Mutating a nanobody against a Pseudomonas DUF4145 domain-containing protein

The target was a DUF4145 domain-containing protein from Pseudomonas: MPYVQLNHDFTKFIDPELYASVLDKKDDGDSVLRLQLICERFLSVYLKERIAPENIEFFTTGKGKGAEILRHFNERLTTAVASGLPAELARPLKHLNKIRNDFAHNLDYEIKDVDMNKYFELVDSFTVDVGTPYGFEGNVKDFQIHGDGKITKASDSFQAGFTAATYVLMTKAGIWLVNDLNKREQLNVGGPLQ

The starting nanobody, numbered sequentially along its chain, was: EVQLVESGGGVVQPGGSLRLSCAASGFTFSLYSMYWYRQAAGIERELIASINSGGRTFYVDSVKGRFTISRDNSENTMYLQMNSLRAEDTGLYYCASRRPLLSDFVVPPPDYWGQGTLVTVSS

Computed backbone of the complex, before any changes:
């Protein structure tokens, strides 16, 4: 049940311009870092929807304008999983974060084909109900990025592959979140608990 | 049975114009995204233009400003108006279609393909 009128917070992780800007980078590590930052935006949106407003203070770090829900990607991910994020969505997020950490801790680290192929498999394994029989069917490795008069195959480079796969993942994540919010609303429509 | 049938190919001089048509049947045309691909000798098919169900278009840089994709949902037909043709535009032009999409940015391969129509630009 995705729709054009989704909450503006969802555009923070599904805006194509964010992903097009990653394709302008020439460094794999910088590309993965930026993609991981986009995924953190999704996790922040998810946590804001899951944590009751009266409980936010127990998950907030820092003060004033520096306050944020948790601090590190892994804290946000594990808390999201504990709050009901499906394992099939969590696994590719964890994999992407591992690769980002490998770049941060090893000057000589290089992405291998097996790392990207694993990411493709994890992203493909996460499925969502789109309300139609269509959507992101197929293997993301065969997908193409259509931007600004250029066509980039997901298979053309590690940068292209991670960009395409992460966009697909975040689009599916947004759809999943809308469906999840719909279910929670439907469960509450029946009135007070008896 | 899905069918996509291209027509309008032919031989033209550089600077000339052609209009390609793609007649579609076997699916709800108005809901599908439609595509023109081009294949030059020895090269893989490449997307050159697309039009989604809402009429939003995409063009690769090499044809932008010269080619115009359009659709007529009442006739189940997509068109490609090709102006200012160049020798490098020579190739087989394929019509393709795909089920409704969530996004026009990261795009799976088309579901259905036509047979292709030959365009030759030569002096």
């Amino acid at each position: 049940m995705p729709y054009v009128q989704l909450n503006h917070d969802f555009t923070k992780f599904i805006d194509p311009e964010l992903y097009a800007s990653v394709l302008d980078k020439k460094d794999d590590g910088d590309s993965v870092l930026r993609l991981q930052l986009i995924c953190e935006r999704f996790l922040s949106v998810y946590l804001k929807e899951r944590i009751a407003p009266e409980n936010i203070e127990f998950f907030t770090t820092g003060k004033g304008k520096g306050a944020e829900i948790l601090r590190h990607f892994n804290e946000r991910l594990t808390t999201a999983v504990a709050s009901g994020l499906p394992a099939e969505l969590a696994r590719p997020l964890k994999h992407l974060n591992k690769i980002r950490n490998d770049f941060a801790h090893n000057l000589d680290y290089e992405i291998k084909d097996v790392d990207m192929n694993k990411y493709f498999e994890l992203v493909d394994s996460f499925t969502v109900d789109v309300g139609t029989p269509y959507g992101f069917e197929g293997n993301v490795k065969d997908f193409q990025i259509h931007g600004d008069g250029k066509i980039t195959k997901a298979s053309d480079s590690f940068q292209a592959g991670f960009t395409a796969a992460t966009y697909v993942l975040m689009t599916k994540a947004g759809i999943w979140l809308v469906n999840d919010l719909n279910k929670r609303e439907q469960l509450n429509v029946g009135g007070p608990l008896q | 049975e899905v069918q996509l049938v291209e027509s309008g190919g032919g031989v033209v001089q550089p600077g000339g114009s052609l209009r390609l048509s793609c007649a579609a049947s076997g699916f709800t045309f108005s809901l599908y995204s439609m595509y023109w691909y081009r294949q030059a000798a020895g090269i893989e098919r490449e997307l050159i233009a697309s039009i989604n169900s809402g009429g939003r278009t995409f063009y690769v840089d090499s044809v932008k400003g010269r080619f115009t994709i359009s659709r007529d949902n009442s006739e189940n037909t997509m068109y490609l108006q090709m102006n200012s043709l160049r020798a490098e535009d020579t190739g087989l032009y394929y019509c393709a279609s795909r089920r409704p999409l969530l996004s026009d940015f990261v795009v799976p391969p088309p579901d259905y393909w036509g047979q292709g129509t030959l365009v030759t630009v030569s002096s």

All structures and binding effects described here were computed, and however reasonable they look, none was measured.

Step 1 was Tyr59Gly/Pro109Ala. In the binder's CDR2, Tyr59 only grazed target Gly149, while Pro109 in CDR3 rested against target Asp142 and Phe143. The pair ranked worse than the starting design, which remained the template, the best design so far. Ala109 held no steady contact, and binder Asp61 stopped packing against Gly149. Lost packing and a looser backbone may both have contributed.

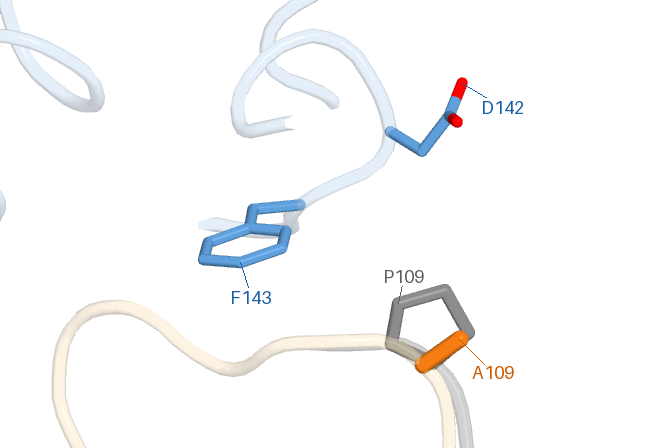
Pro109Ala beside target Asp142 and Phe143, with the old side chain gray, the new one orange and target residues blue. Only one of the repeated predictions is pictured each time, with dashes for its possible hydrogen bonds; the text follows the consensus of the predictions, so the two can differ.

Step 2 tried Asp104Phe in CDR3, where the aspartate just brushed target His146. It scored far below the template, and the binder could not be placed with confidence. With so little direct contact to lose, the aspartate may have mattered mainly for the loop's shape.

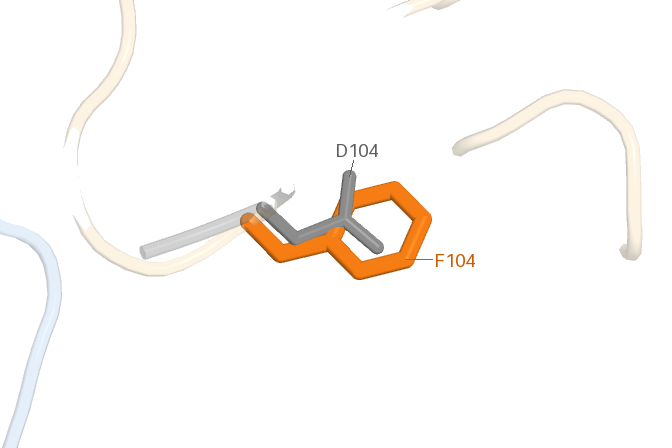
Asp104Phe, with no target residue near enough to be drawn.

Step 3, Leu102Arg, replaced a CDR3 leucine lying against the hydrophobic target residues Val130, Phe136 and Ile175. The modelled interaction got stronger, and this became the template. Arg102 lay along target Pro133 and Tyr134, with a backbone hydrogen bond to Pro133. Elsewhere, binder Tyr37 gained a hydrogen bond to target Gln144, while binder Glu44 lost its salt bridge to target Lys153. The long arginine side chain may have suited this neighbouring target loop, though the wider rearrangement could also have helped.

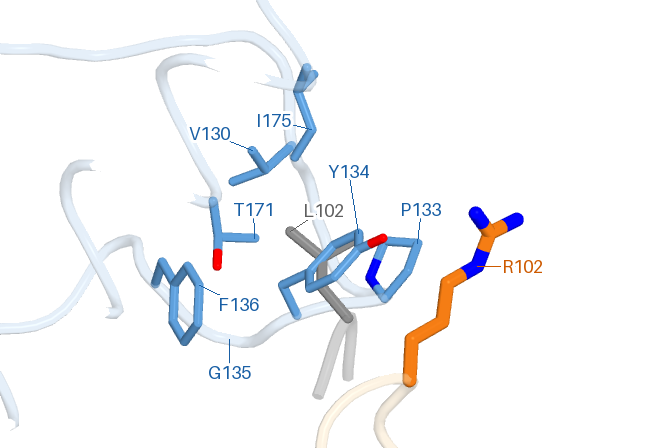
Leu102Arg among target Val130, Pro133, Tyr134, Phe136 and Ile175.

Step 4 made Val106Tyr in CDR3, where the valine nestled against target Phe143, Ala164 and Tyr167. The predicted effect was strongly negative, and no reliable pose emerged. A space against the target helix that fitted valine probably had no room for a phenol ring.

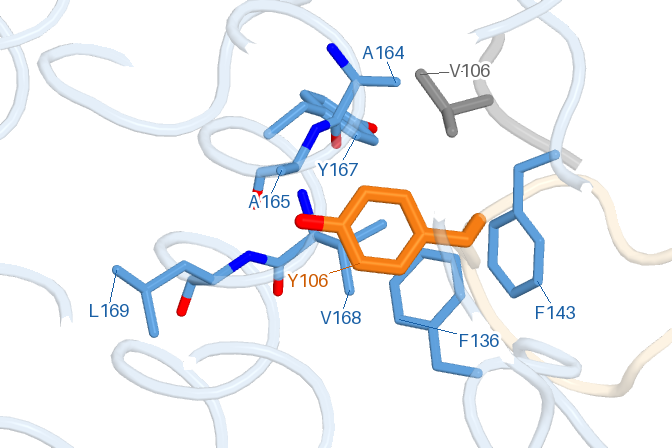
Val106Tyr laid onto the template's pose, near target Phe143, Ala164, Tyr167 and Val168.

Step 5 combined Thr57Ser/Val107Arg. Thr57 in CDR2 scarcely reached target Gly149, while Val107 in CDR3 leaned on target His146 and bonded backbone to backbone with Gln144. The variant came out far behind in the prediction. Both new residues kept those contacts, but binder Tyr37 lost its bond to Gln144 and binder Leu101 left target Pro133 and Tyr134. The contacts at the mutated sites did not explain the drop.

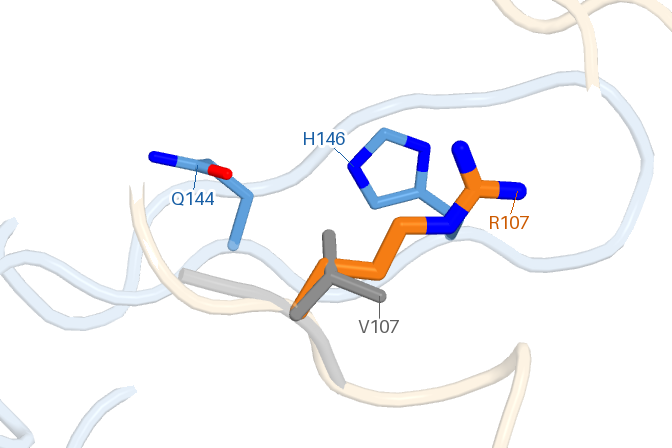
Val107Arg beside target Gln144 and His146.

Step 6, Asp104Glu/Pro110Leu, changed CDR3 residues that lightly touched target His146 and Gln144, respectively. It ranked far worse and gave no trustworthy pose. Glutamate preserved the charge, so its extra length, the loss of proline's rigidity, or both may have disturbed the loop.

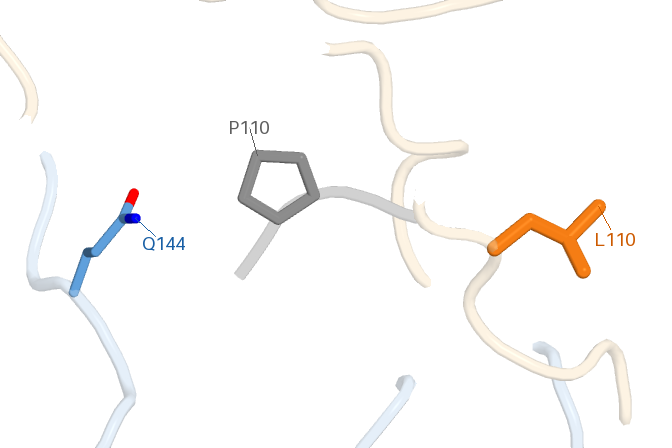
Pro110Leu laid onto the template's pose, near target Gln144.

Step 7 was Tyr35Arg/Arg99Lys. Tyr35 in CDR1 skimmed target Gln144 and His146, and Arg99 in CDR3 formed a salt bridge with target Glu137. The modelled interaction got much weaker. Arg35 had no lasting contact and Lys99 hardly reached Glu137, which paired with binder Arg98 instead. Binder Leu101 and Arg102 also lost contacts with target Pro133. Lysine may have lacked the reach of arginine, but either mutation could have been responsible.

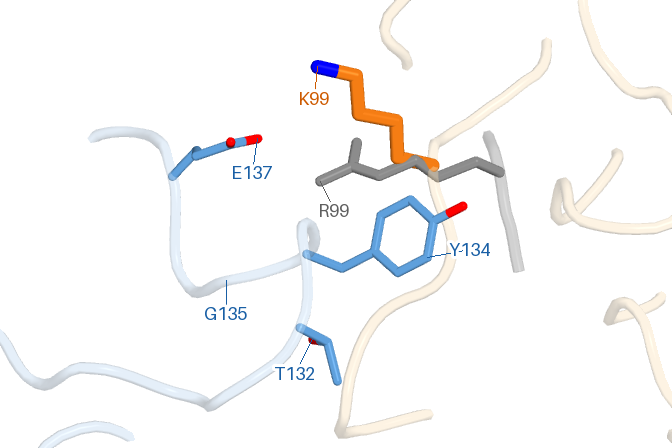
Arg99Lys near target Thr132, Tyr134, Gly135 and Glu137.

Step 8 tried Phe58Leu/Phe105Ile. Phe58 in CDR2 covered target His146, Gly149, Lys150 and Ile151, and Phe105 in CDR3 sat among target Pro16, Tyr19, Ile145, His146 and Tyr167. The pair scored far below the template. Leu58 kept most of its partners. Ile105 retained the backbone bond to His146 but packed only against target Pro16 and Ala20. That suggested the site needed a broad aromatic ring to fill it, although Phe105Ile was never tested alone.

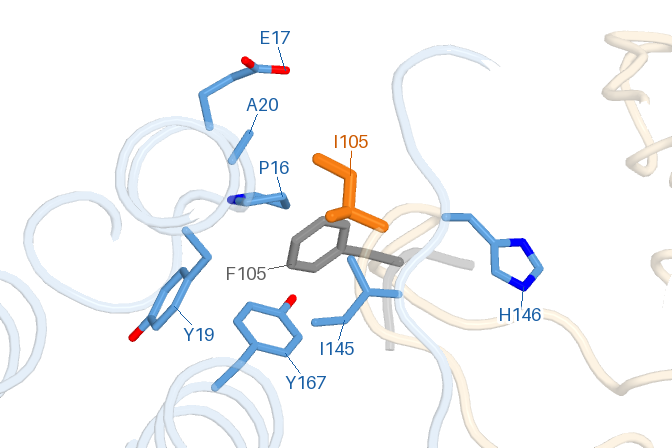
Phe105Ile among target Pro16, Tyr19, Ala20, Ile145 and Tyr167.

Step 9, Asp104Asn, swapped the aspartate at the edge of target His146 for its neutral counterpart. The predicted effect was large and negative, with no dependable pose. Since the two side chains are nearly the same size, the carboxylate itself probably mattered, perhaps for organizing CDR3.

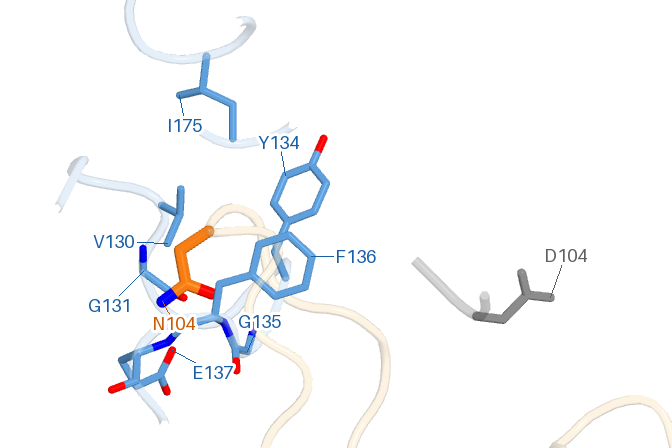
Asp104Asn laid onto the template's pose, with target Tyr134, Phe136 and Glu137.

Step 10 made Leu101Arg in CDR3, where the leucine lay across target Pro133, Tyr134 and Gly135. It ranked far worse. Arg101 kept only Tyr134, and its neighbour Arg102 lost both its backbone bond to Pro133 and its packing against Tyr134. Another positive charge in an arginine-rich stretch may have unsettled the binder's loop.

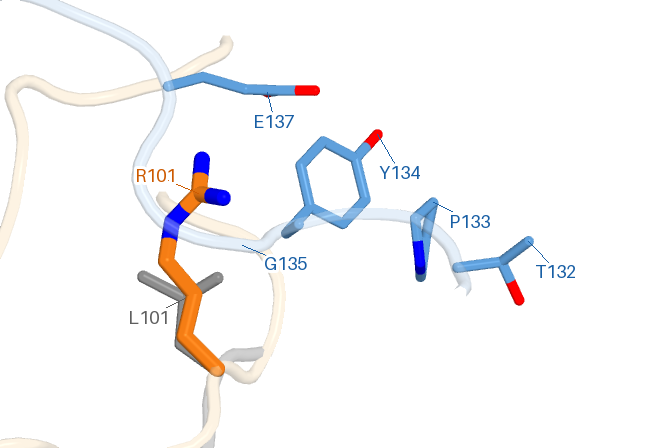
Leu101Arg beside target Pro133, Tyr134 and Gly135.

Step 11 combined Tyr35Asn/Arg102Phe. Tyr35 had only marginal contact with target Gln144 and His146, while Arg102 engaged target Pro133 and Tyr134. This variant came out ahead in the prediction, and both mutations were carried forward. Asn35 made no steady contact, whereas Phe102 settled against target Val130, Tyr134, Phe136 and Ile175. The salt bridge from binder Glu44 to target Lys153 also returned. The ring plausibly helped by covering the hydrophobic patch while still reaching Tyr134, but its effect could not be separated from that of Asn35.

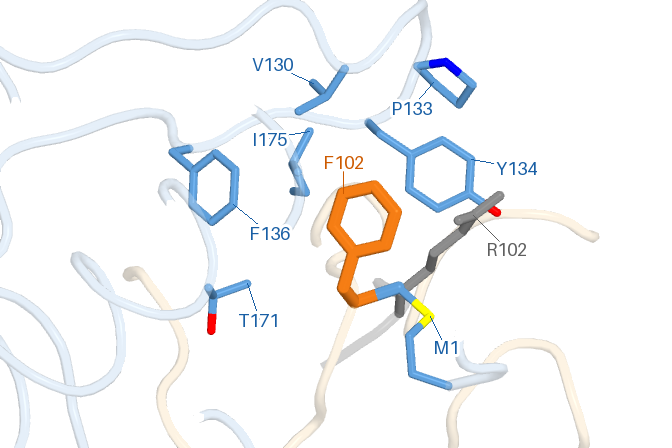
Arg102Phe among target Val130, Tyr134, Phe136 and Ile175.

Step 12, Phe58Tyr, added a hydroxyl to the CDR2 ring resting on target His146, Gly149 and Ile151. The modelled interaction got weaker. Tyr58 kept the same partners, and binder Asp61 gained a salt bridge to target Lys150, but binder Arg99 lost its own to target Glu137. The hydroxyl may have shifted the binder at the expense of CDR3.

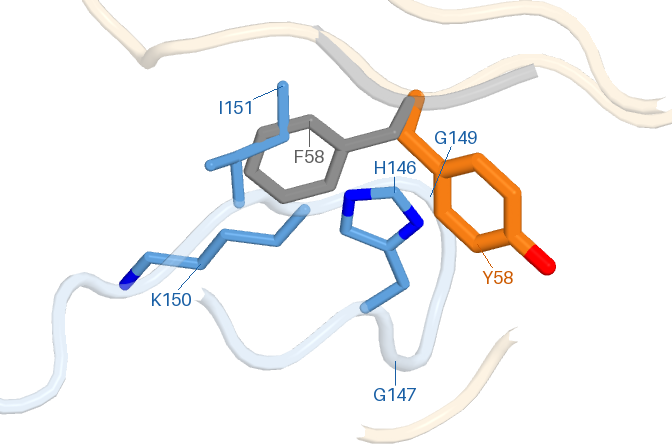
Phe58Tyr near target His146, Gly149 and Ile151, with the old binder laid onto the new pose.

Step 13 tried Pro100Leu in CDR3, where the proline sat against target Pro133 and Tyr134. It scored below the template. Leu100 held on to Tyr134 alone, although binder Leu101 picked up target Phe136. In this sequence, proline's compact ring may have fitted the target loop more closely.

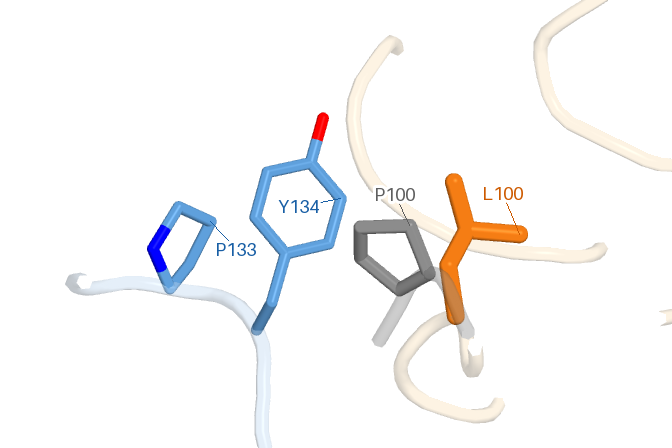
Pro100Leu beside target Pro133 and Tyr134.

Step 14, Pro100Leu/Asp104Phe, replaced the same proline on target Pro133 and Tyr134 along with the aspartate bordering target His146. The predicted effect was strongly negative. Phe104 made a backbone hydrogen bond to His146, but Leu100 only brushed target Tyr134 and Gly135. Binder Phe102 lost its packing against target Val130, as did binder Ser103 against target Tyr167. These scattered losses fitted the idea that Asp104 helped shape the loop.

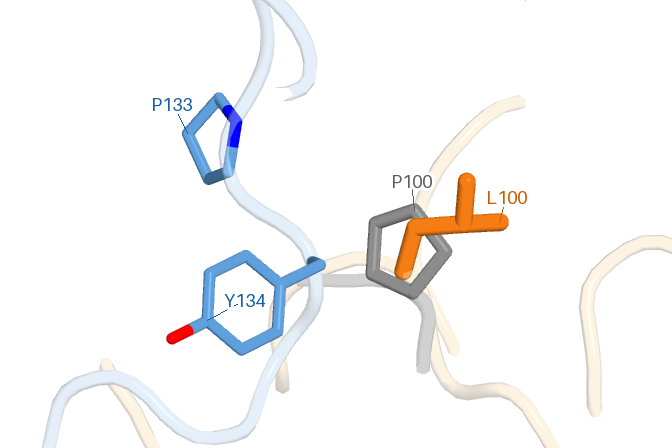
Pro100Leu in the double mutant, beside target Pro133 and Tyr134.

Step 15 was Arg98Asn/Pro100Leu, both in CDR3. Arg98 had no steady contact with the target, and Pro100 lay against target Pro133 and Tyr134. The pair scored above the template and replaced it. Asn98 also stayed off the target, while Leu100 now rested on target Thr132. Because Pro100Leu alone had ranked worse, Arg98Asn made the difference in this background, perhaps by letting the loop settle differently. Whether it would have helped with proline still in place was not tested.

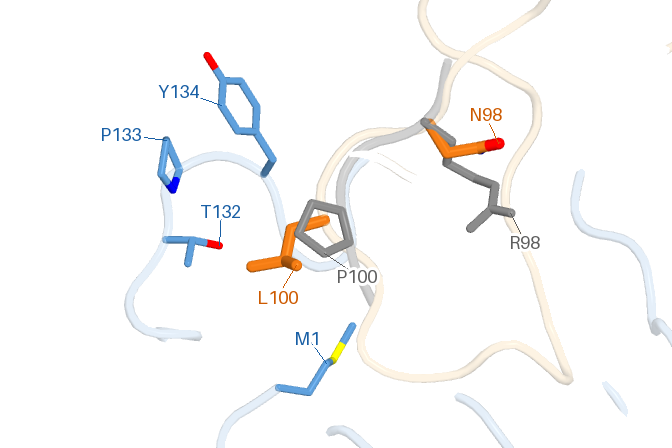
Arg98Asn/Pro100Leu near target Met1, Thr132, Pro133 and Tyr134.

Step 16 combined Tyr32Arg/Phe58Tyr. Tyr32 in CDR1 grazed target Tyr134, and Phe58 covered target His146, Gly149 and Ile151. The modelled interaction became much weaker. Arg32 found no stable partner, while Tyr58 added target Lys150. Binder Tyr59 gained backbone bonds to Gly149 and Ile151, but binder Asp61 lost its bond to Gly149 and binder Glu44 its salt bridge to target Lys153. The framework seemed to have shifted, and the new hydrogen bonds apparently did not compensate.

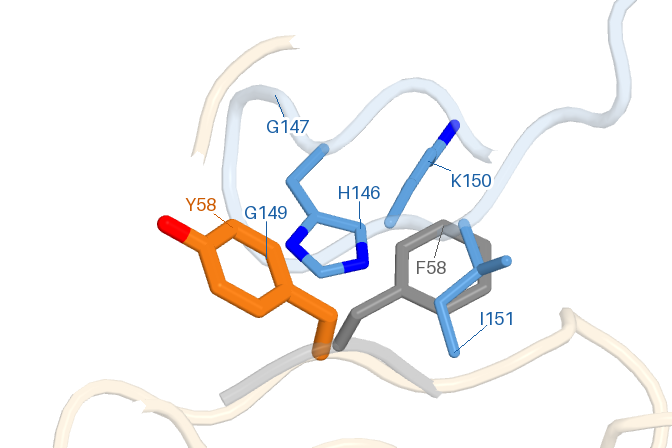
Phe58Tyr near target His146, Lys150 and Ile151, with the old binder laid onto the new pose.

Step 17 made Pro108Trp in CDR3, where the proline leaned on target Phe143. It ranked far worse, and the binder's placement became uncertain. Tryptophan was probably too bulky here, and it also removed a backbone constraint next to the stretch that paired with the target's strand.

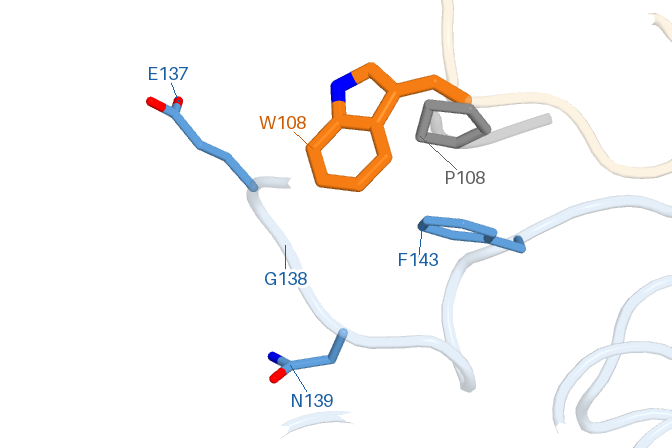
Pro108Trp near target Glu137, Gly138, Asn139 and Phe143.

Step 18 tried Phe58Ala/Phe102Leu. Phe58 lay over target His146, Gly149 and Ile151, and Phe102 touched target Met1, Val130, Phe136 and Ile175. The variant came out far behind in the prediction. Ala58 lost His146, Leu102 kept only Phe136, and binder Glu44 again parted from target Lys153. Smaller side chains likely left both surfaces less well covered, though the share of each was unknown.

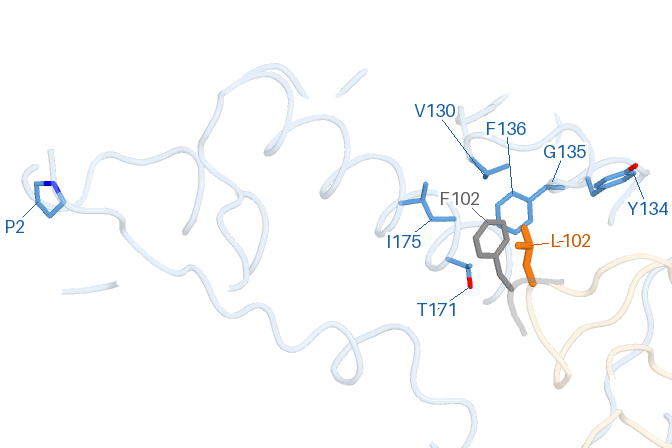
Phe102Leu among target Val130, Phe136 and Ile175.

The best design overall came from step 15 and carried Tyr35Asn/Arg98Asn/Pro100Leu/Leu102Phe relative to the start. It ranked far better than the starting nanobody, and its interface was predicted with confidence. Its sequence was: EVQLVESGGGVVQPGGSLRLSCAASGFTFSLYSMNWYRQAAGIERELIASINSGGRTFYVDSVKGRFTISRDNSENTMYLQMNSLRAEDTGLYYCASNRLLFSDFVVPPPDYWGQGTLVTVSS

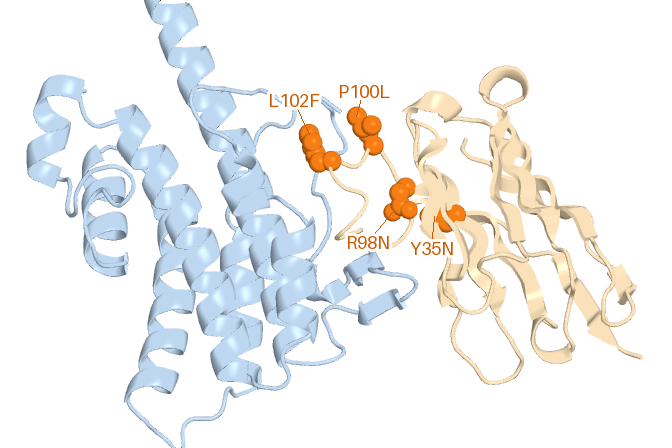
The whole final complex, with the target pale blue, the binder pale orange and the side chains that differ from the start as orange spheres.

Against this target, the predictions favored a largely hydrophobic CDR3 whose backbone, at binder positions 105 and 107, paired with target His146 and Gln144. The preferred side chains were an aromatic ring at 105 between target Tyr19, Ile145 and Tyr167, a small hydrophobic residue at 106, and prolines at 108 and 109 against target Phe143. At 102, arginine ranked above leucine, while the best designs placed phenylalanine on target Val130, Phe136 and Ile175. Around this core, binder Phe58, Leu47 and Val60 covered target Ile151, and binder Arg99 and Glu44 formed salt bridges with target Glu137 and Lys153. Several of these preferences rested on paired mutations, and the framework positions were never varied.

The predictions also favored keeping binder Asp104, despite its slight contact, and favored leucine at 100 only alongside Asn98. The changes to avoid were bulky rings at 106 or 108, arginine at 101, tyrosine at 58 and, less certainly, arginine at 107 or smaller replacements for the phenylalanines at 58, 102 and 105.